# Point mutations in a minibinder against a Flavobacterium AIM24 family protein

The target is an AIM24 family protein from Flavobacterium, possibly a single domain of it.

Target sequence: MESGSDQLLNDLTLKCTAGRTRIATPSGEKAIEYLDKGESVLAFSSKVESGRIELSSSETKVTFSGGTQGRSNALYITLGYKQEIICTLDQPFLLINGKYTTGSQLRPGTELVDEKGDPVVVSSISMGTYQGMINNISVGDFNFTSPDGHLLLAQGVIIGDFVFQLFFDSLPGNLKE

Starting binder sequence: SPYGDNYYEIVLNLKKRASDRVVRFFKRIVRKALGDPIIEVERLRNSTIFWIYVRVSWILESDVQAYAQFFYEAVKAIA

Predicted complex (target, then binder):
């Protein structure tokens, strides 16, 4: 009885300090909630060369960091070898064919892209209620013209930043899946 | 404040009369970023005033300025 309550309390405490999306930085990785404006992250650009994705990266500064707290609809996406991303339905992802889609369009078997340009398979997707902080960062110009330089490495896969998320619908149709 | 103590107020003044396209864009990005805010728009001959009200429990007070600046720059880019 009493030991069960103690274990539950300890579990809740530990859970409240973990479970943040890991973003690649020049020195390793950092949870998105700790990335403030002016801090360095890796920003990626993508092109298809001879039928294969080629990525390039550079150190860039976070240009916006903000979060919302509360109850939201979220996708729980399991990637390849047991990595997980929790994101909103409109989160942009780079596909292995060089096009972009949103989280809501992902299906099991969809191939995403890692930092080497290699495929990462979506293993499972579920939608549920998420209680907590949703963090958003941007690393590019607020005047969005292309996904290049607006891509981040999150939980081992290439995703769009907040500016890209907001301007996703403005992409040319040949870049959308 | 018109909606009481439970809301932060963000006021943006665009020094241009916003088109319907710009107003729809503004509302879309604010809702994507903040969920279910209250949004009011007043279009004048040479300016447009945008009001955003977001519950104090939804964002940190320290983030209010960052959101305001972000929305203003995004609207300027498309206006």
């Amino acid at each position: 009885m009493e030991s069960g309550s103690d274990q539950l309390l300890n579990d809740l405490t530990l859970k409240c300090t973990a479970g943040r999306t890991r973003i690649a930085t020049p020195s390793g990785e950092k949870a998105i909630e700790y990335l403030d404006k002016g801090e360095s992250v890796l920003a990626f650009s993508s092109k298809v060369e001879s039928g294969r994705i080629e990525l390039s990266s550079s150190e860039t500064k976070v240009t916006f960091s903000g979060g919302t707290q509360g109850r939201s609809n979220a996708l729980y996406i399991t990637l390849g070898y047991k990595q997980e991303i929790i994101c909103t339905l409109d989160q942009p992802f780079l596909l292995i064919n060089g096009k972009y889609t949103t989280g809501s369009q992902l299906r099991p078997g969809t191939e995403l892209v890692d930092e080497k340009g290699d495929p990462v398979v979506v293993s499972s997707i579920s939608m549920g209620t998420y209680q907590g902080m949703i963090n958003n960062i941007s690393v590019g110009d607020f005047n969005f013209t292309s996904p290049d330089g607006h891509l981040l490495l999150a939980q081992g896969v290439i995703i769009g930043d907040f500016v890209f998320q907001l301007f996703f619908d403005s992409l040319p149709g040949n870049l959308k899946e | 404040s018109p909606y009481g103590d439970n809301y932060y107020e963000i006021v943006l003044n665009l020094k241009k009369r916003a088109s319907d396209r710009v107003v729809r864009f503004f509302k879309r990005i604010v809702r994507k970023a903040l969920g279910d805010p209250i949004i009011e728009v007043e279009r004048l001959r040479n300016s447009t005033i945008f009001w955003i009200y977001v519950r104090v429990s939804w964002i940190l007070e320290s983030d209010v300025q960052a959101y305001a600046q972000f929305f203003y720059e995004a609207v300027k880019a498309i206006a």

All structures and binding effects here come from computer modelling of the interface, not from measurement.

## Round 1: A66S

A66S is predicted to be harmless, leaving binding about the same. Ala66, in the binder's second helix, rests against the target's Phe64, and serine keeps that contact. Serine is only a hydroxyl larger than alanine, which probably lets it fit the same space. With nothing gained, the starting design remains the parent.

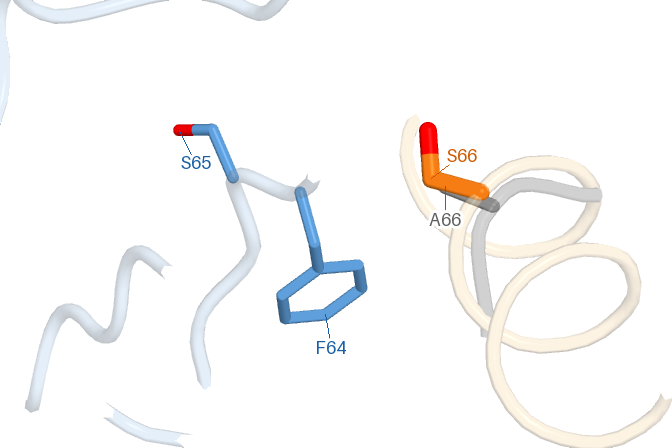
A66S beside target Phe64 and Ser65, with the old side chain in gray, the new one in orange and target residues in blue. In every panel, a dashed line is a polar contact in that particular model; the text goes by what most predictions agree on, which may be fewer bonds.

## Round 2: F70H

Predicted affinity decreases with F70H. In the parent, Phe70 reaches from helix 2 into a hydrophobic patch formed by target Phe64, Phe142, Phe162, Val163 and Leu166. The histidine variant cannot be placed reliably, so its contacts are unknown. A smaller, more polar ring is plausibly a poor match for such oily surroundings, and Phe70 stays.

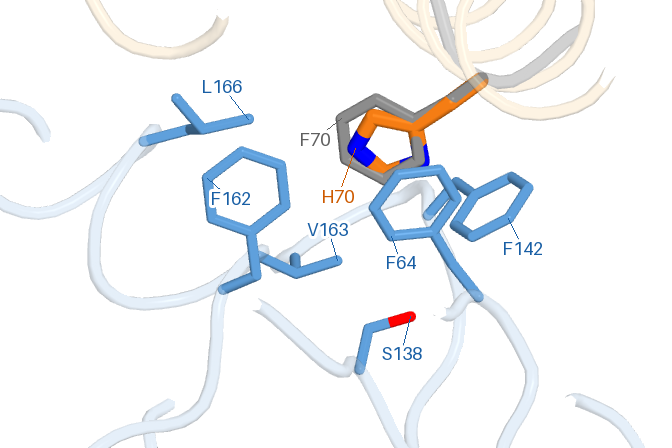
F70H laid onto the parent's pose, among target Phe64, Phe142, Phe162, Val163 and Leu166.

## Round 3: W58V

W58V is predicted to boost binding. Trp58 sits in a binder loop and makes a backbone-to-backbone hydrogen bond with target Gln69. Valine keeps this bond and also packs against target Thr68. A compact, beta-branched side chain favors an extended backbone, which may suit a loop lying alongside a target strand. This variant becomes the parent.

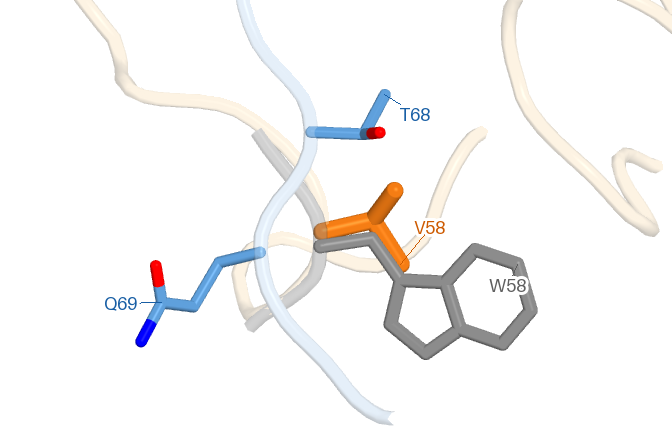
W58V with target Thr68 and Gln69.

## Round 4: A66I

The A66I variant is expected to be a weaker binder than the parent. Isoleucine still meets target Phe64, but binder Asp63 loses its hydrogen bond to the backbone of target Gly67, and binder Tyr67 loses contact with target Gly66. The added bulk may hold helix 2 away from the strand. The mutation is dropped.

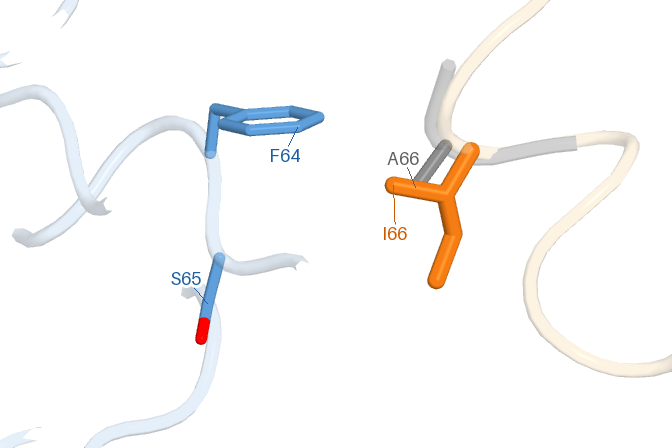
A66I next to target Phe64 and Ser65.

## Round 5: F70Q

F70Q is predicted to be harmful. Of the hydrophobic patch that Phe70 occupies, glutamine retains only target Phe64. It lies instead against target Lys37 and Ser65, hydrogen bonding to the latter's backbone, and the binder shifts position.

Some contacts appear, including binder Arg28 with target Leu166 and binder Ile29 with target Phe64. However, Arg28 loses its salt bridge to target Asp169, binder Ala33 leaves target Phe162, and binder Asp63 loses its bond to target Gly67. As with histidine, a polar side chain seems unable to replace the buried phenyl ring, so the parent is unchanged.

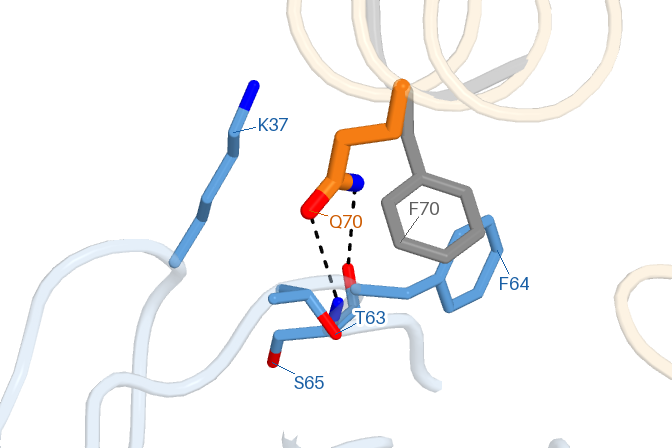
F70Q with target Lys37, Thr63, Phe64 and Ser65, the parent laid onto the new pose.

## Round 6: D63E

D63E is predicted to diminish binding. Both aspartate and glutamate at this helix 2 position hydrogen bond to the backbone of target Gly67, so the contacts do not explain the difference. One possibility is that the longer, more flexible glutamate pays more to hold the same bond. Asp63 is retained.

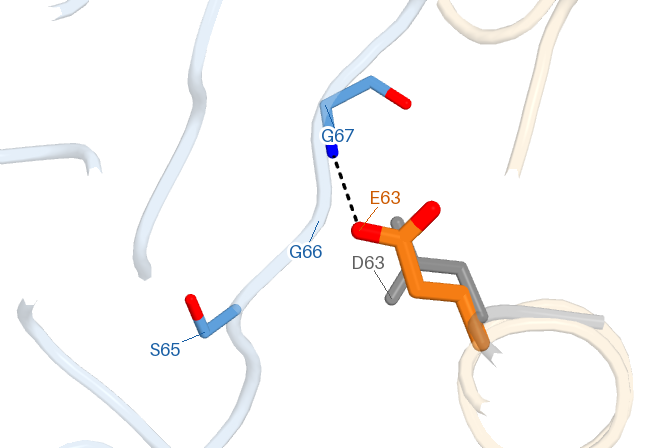
D63E alongside target Ser65, Gly66 and Gly67.

## Round 7: A66L

With A66L, predicted affinity decreases. Alanine lies against target Phe64, whereas the leucine variant yields no trustworthy arrangement of the complex. Taken with the tolerated serine and the unfavorable isoleucine, this suggests limited room at position 66. The parent keeps its alanine.

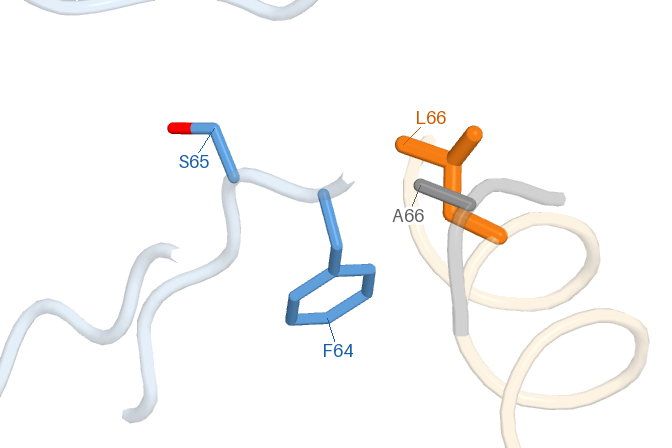
A66L near target Phe64 and Ser65.

## Round 8: Y67Q

Y67Q is predicted to be very harmful. Tyr67, in helix 2, covers target Phe64 and Gly66 and hydrogen bonds to the backbone of target Gly67. Glycines leave a strand's backbone exposed, offering a good surface for a flat ring. The variant's binding mode is uncertain, but glutamine, though able to hydrogen bond, probably cannot supply that broad packing. Tyr67 stays.

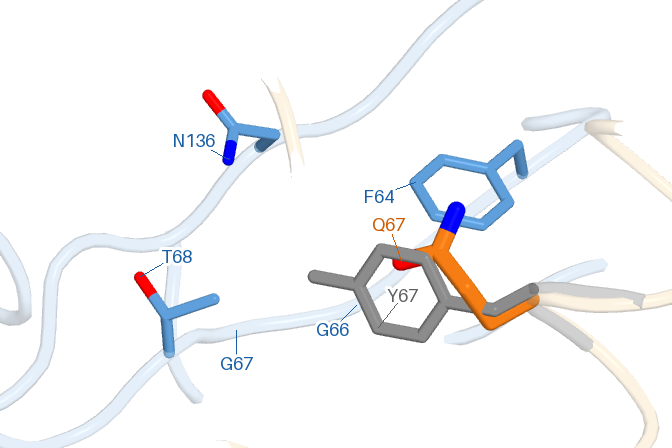
Y67Q superimposed on the parent's pose, with target Phe64, Gly66, Gly67, Thr68 and Asn136.

## Round 9: I59Q

I59Q is expected to give a weaker binder and is not kept. In the parent, the loop residue Ile59 only grazes target Gly67 and Thr68, and the glutamine variant has no dependable placement. Such light contact does not account for the loss. Isoleucine may help shape the loop, although that is only an inference.

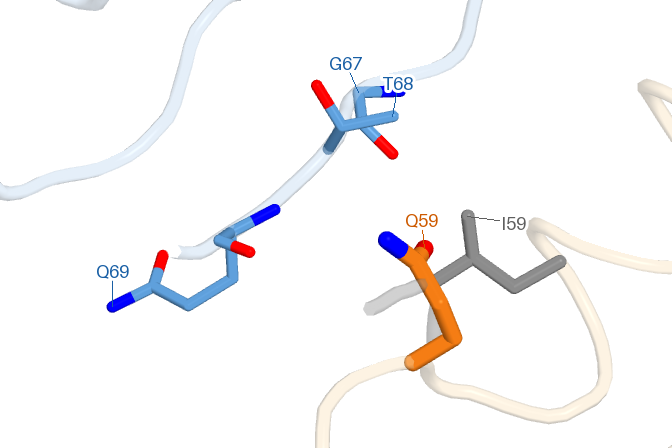
I59Q laid onto the parent's pose, beside target Gly67, Thr68 and Gln69.

## Round 10: I78P

Predicted affinity is essentially unchanged by I78P. Ile78, at the end of helix 2, contacts target Phe167, while proline just brushes target Asn143. Binder Leu60 gains contact with target Met133, and binder Arg28 and Lys32 lose their salt bridges to target Asp169 and Asp90, respectively. Proline usually disrupts helices, but so near the chain's end there is probably little to disrupt. The mutation is not carried forward.

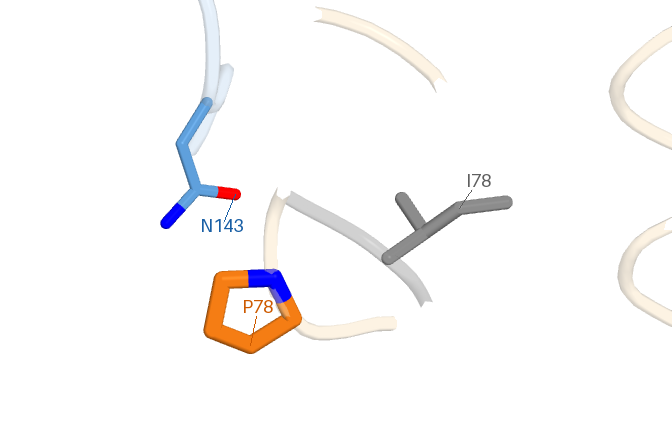
I78P and target Asn143, with the parent laid onto the new pose.

## Round 11: K32N

K32N is predicted to diminish binding. Lys32, in helix 1, forms a salt bridge with target Asp90 and leans on target Leu166. Asparagine keeps the Leu166 contact and hydrogen bonds to target Asp90 and Gln165. These neutral bonds apparently do not make up for the lost charge pair, and the parent keeps Lys32.

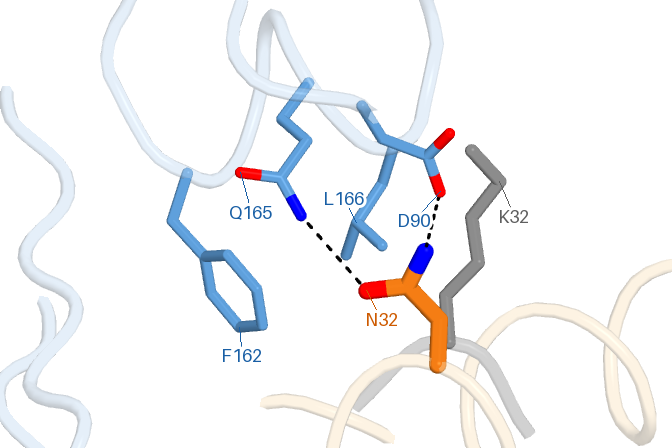
K32N among target Asp90, Phe162, Gln165 and Leu166.

## Round 12: A66V

A66V is predicted to be harmful and is set aside. Valine touches target Phe64 as alanine does, but binder Asp63 loses its bond to target Gly67, and binder Phe70 no longer reaches target Val163. The resemblance to A66I suggests that even a modest branched side chain here disturbs the neighboring contacts along helix 2.

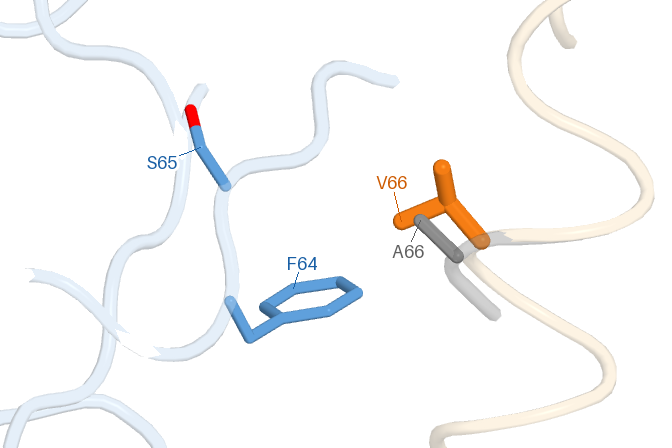
A66V with target Phe64 and Ser65.

## Round 13: V56K

Predicted affinity increases greatly with V56K. Val56, in the binder's loop, has no consistent contact with the target, and lysine only skims target Gln69. The larger changes are elsewhere: binder Ile29 gains target Phe167, binder Leu60 gains target Met133, and binder Lys32 switches its salt bridge from target Asp90 to Asp169.

The lysine's own contact is too slight to explain the gain. The effect may be indirect, with a water-friendly residue letting the loop and the rest of the binder settle more favorably. This variant, carrying W58V and V56K, is the new parent.

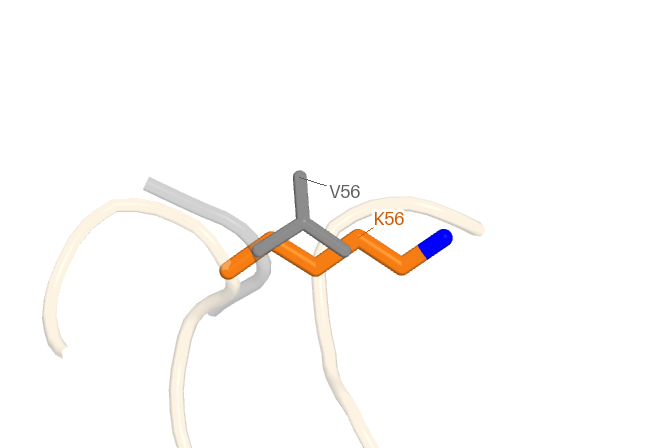
V56K, with no target residue close enough to be drawn.

## Round 14: A74I

The A74I variant is expected to be a much stronger binder. Ala74, one helical turn from Phe70, scarcely reaches target Phe167. Isoleucine packs against both Phe142 and Phe167 of the target, although binder Ile59 loses contact with target Thr68. The larger side chain likely fills hydrophobic space that alanine leaves empty, whereas the same substitution at position 66 seems to crowd the interface. A74I joins the parent.

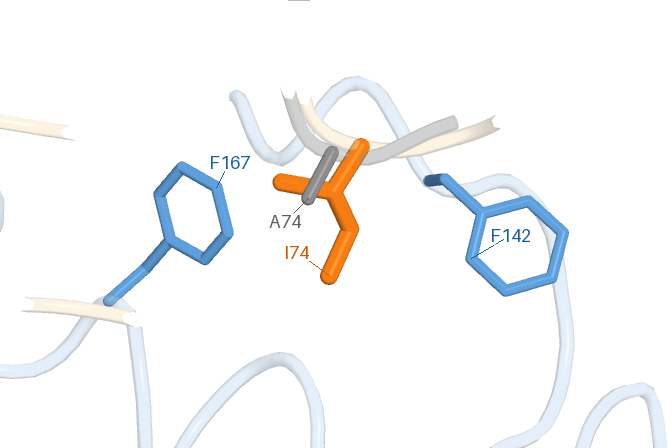
A74I with target Phe142 and Phe167.

## Round 15: A66Y

A66Y is predicted to diminish binding severely. Tyrosine gives up alanine's contact with target Phe64 and meets target Leu14 instead. The binder moves, and its Ser57 loses a backbone hydrogen bond to target Gln69. The ring is presumably too large for the original site, consistent with the other bulky replacements here. The parent stands.

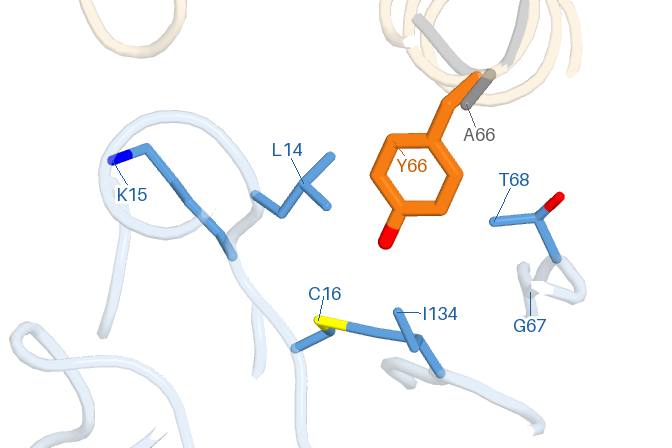
A66Y near target Leu14, Lys15, Cys16, Gly67, Thr68 and Ile134, with the parent laid onto the new pose.

## The best design and what the predictions favor

The best design of the series carries V56K, W58V and A74I. It is expected to be a much stronger binder than the start, and its interface is modelled with confidence.

Final sequence: SPYGDNYYEIVLNLKKRASDRVVRFFKRIVRKALGDPIIEVERLRNSTIFWIYVRKSVILESDVQAYAQFFYEIVKAIA

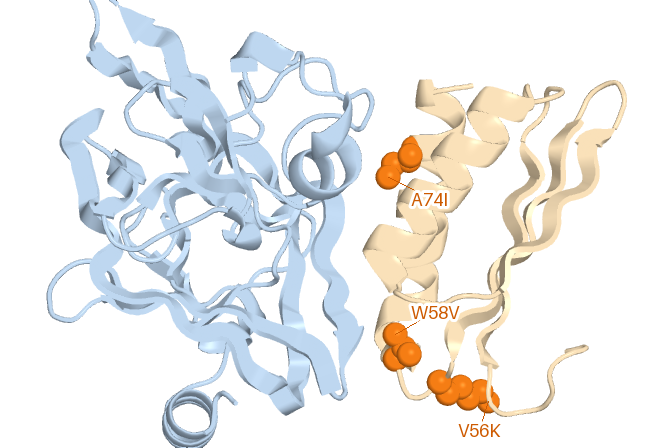
The final complex, with the target in pale blue, the binder in pale orange and side chains that differ from the start as orange spheres.

The predictions favor a hydrophobic center on helix 2. Binder Phe70 occupies the patch formed by target Phe64, Phe142, Phe162, Val163 and Leu166, and isoleucine at 74 extends the packing across target Phe142 and Phe167. From helix 1, Phe25, Ile29 and Ala33 cover the target's helix, although none of them is varied here. Position 32 does better with lysine, which can pair with a target aspartate, than with asparagine.

Along the target strand from Phe64 to Gln69, the predictions favor a close fit: tyrosine at binder position 67 for packing and hydrogen bonding, the short aspartate at 63, and a small residue, alanine or serine, at 66. In the binder's loop they favor valine at 58, isoleucine at 59 and lysine at 56, even though the last two have little direct contact. Position 78 appears more forgiving.

The changes to avoid, on these predictions, are polar replacements at 59 or 70, loss of the ring at 67 or the charge at 32, a longer acid at 63, and side chains of valine's size or larger at 66.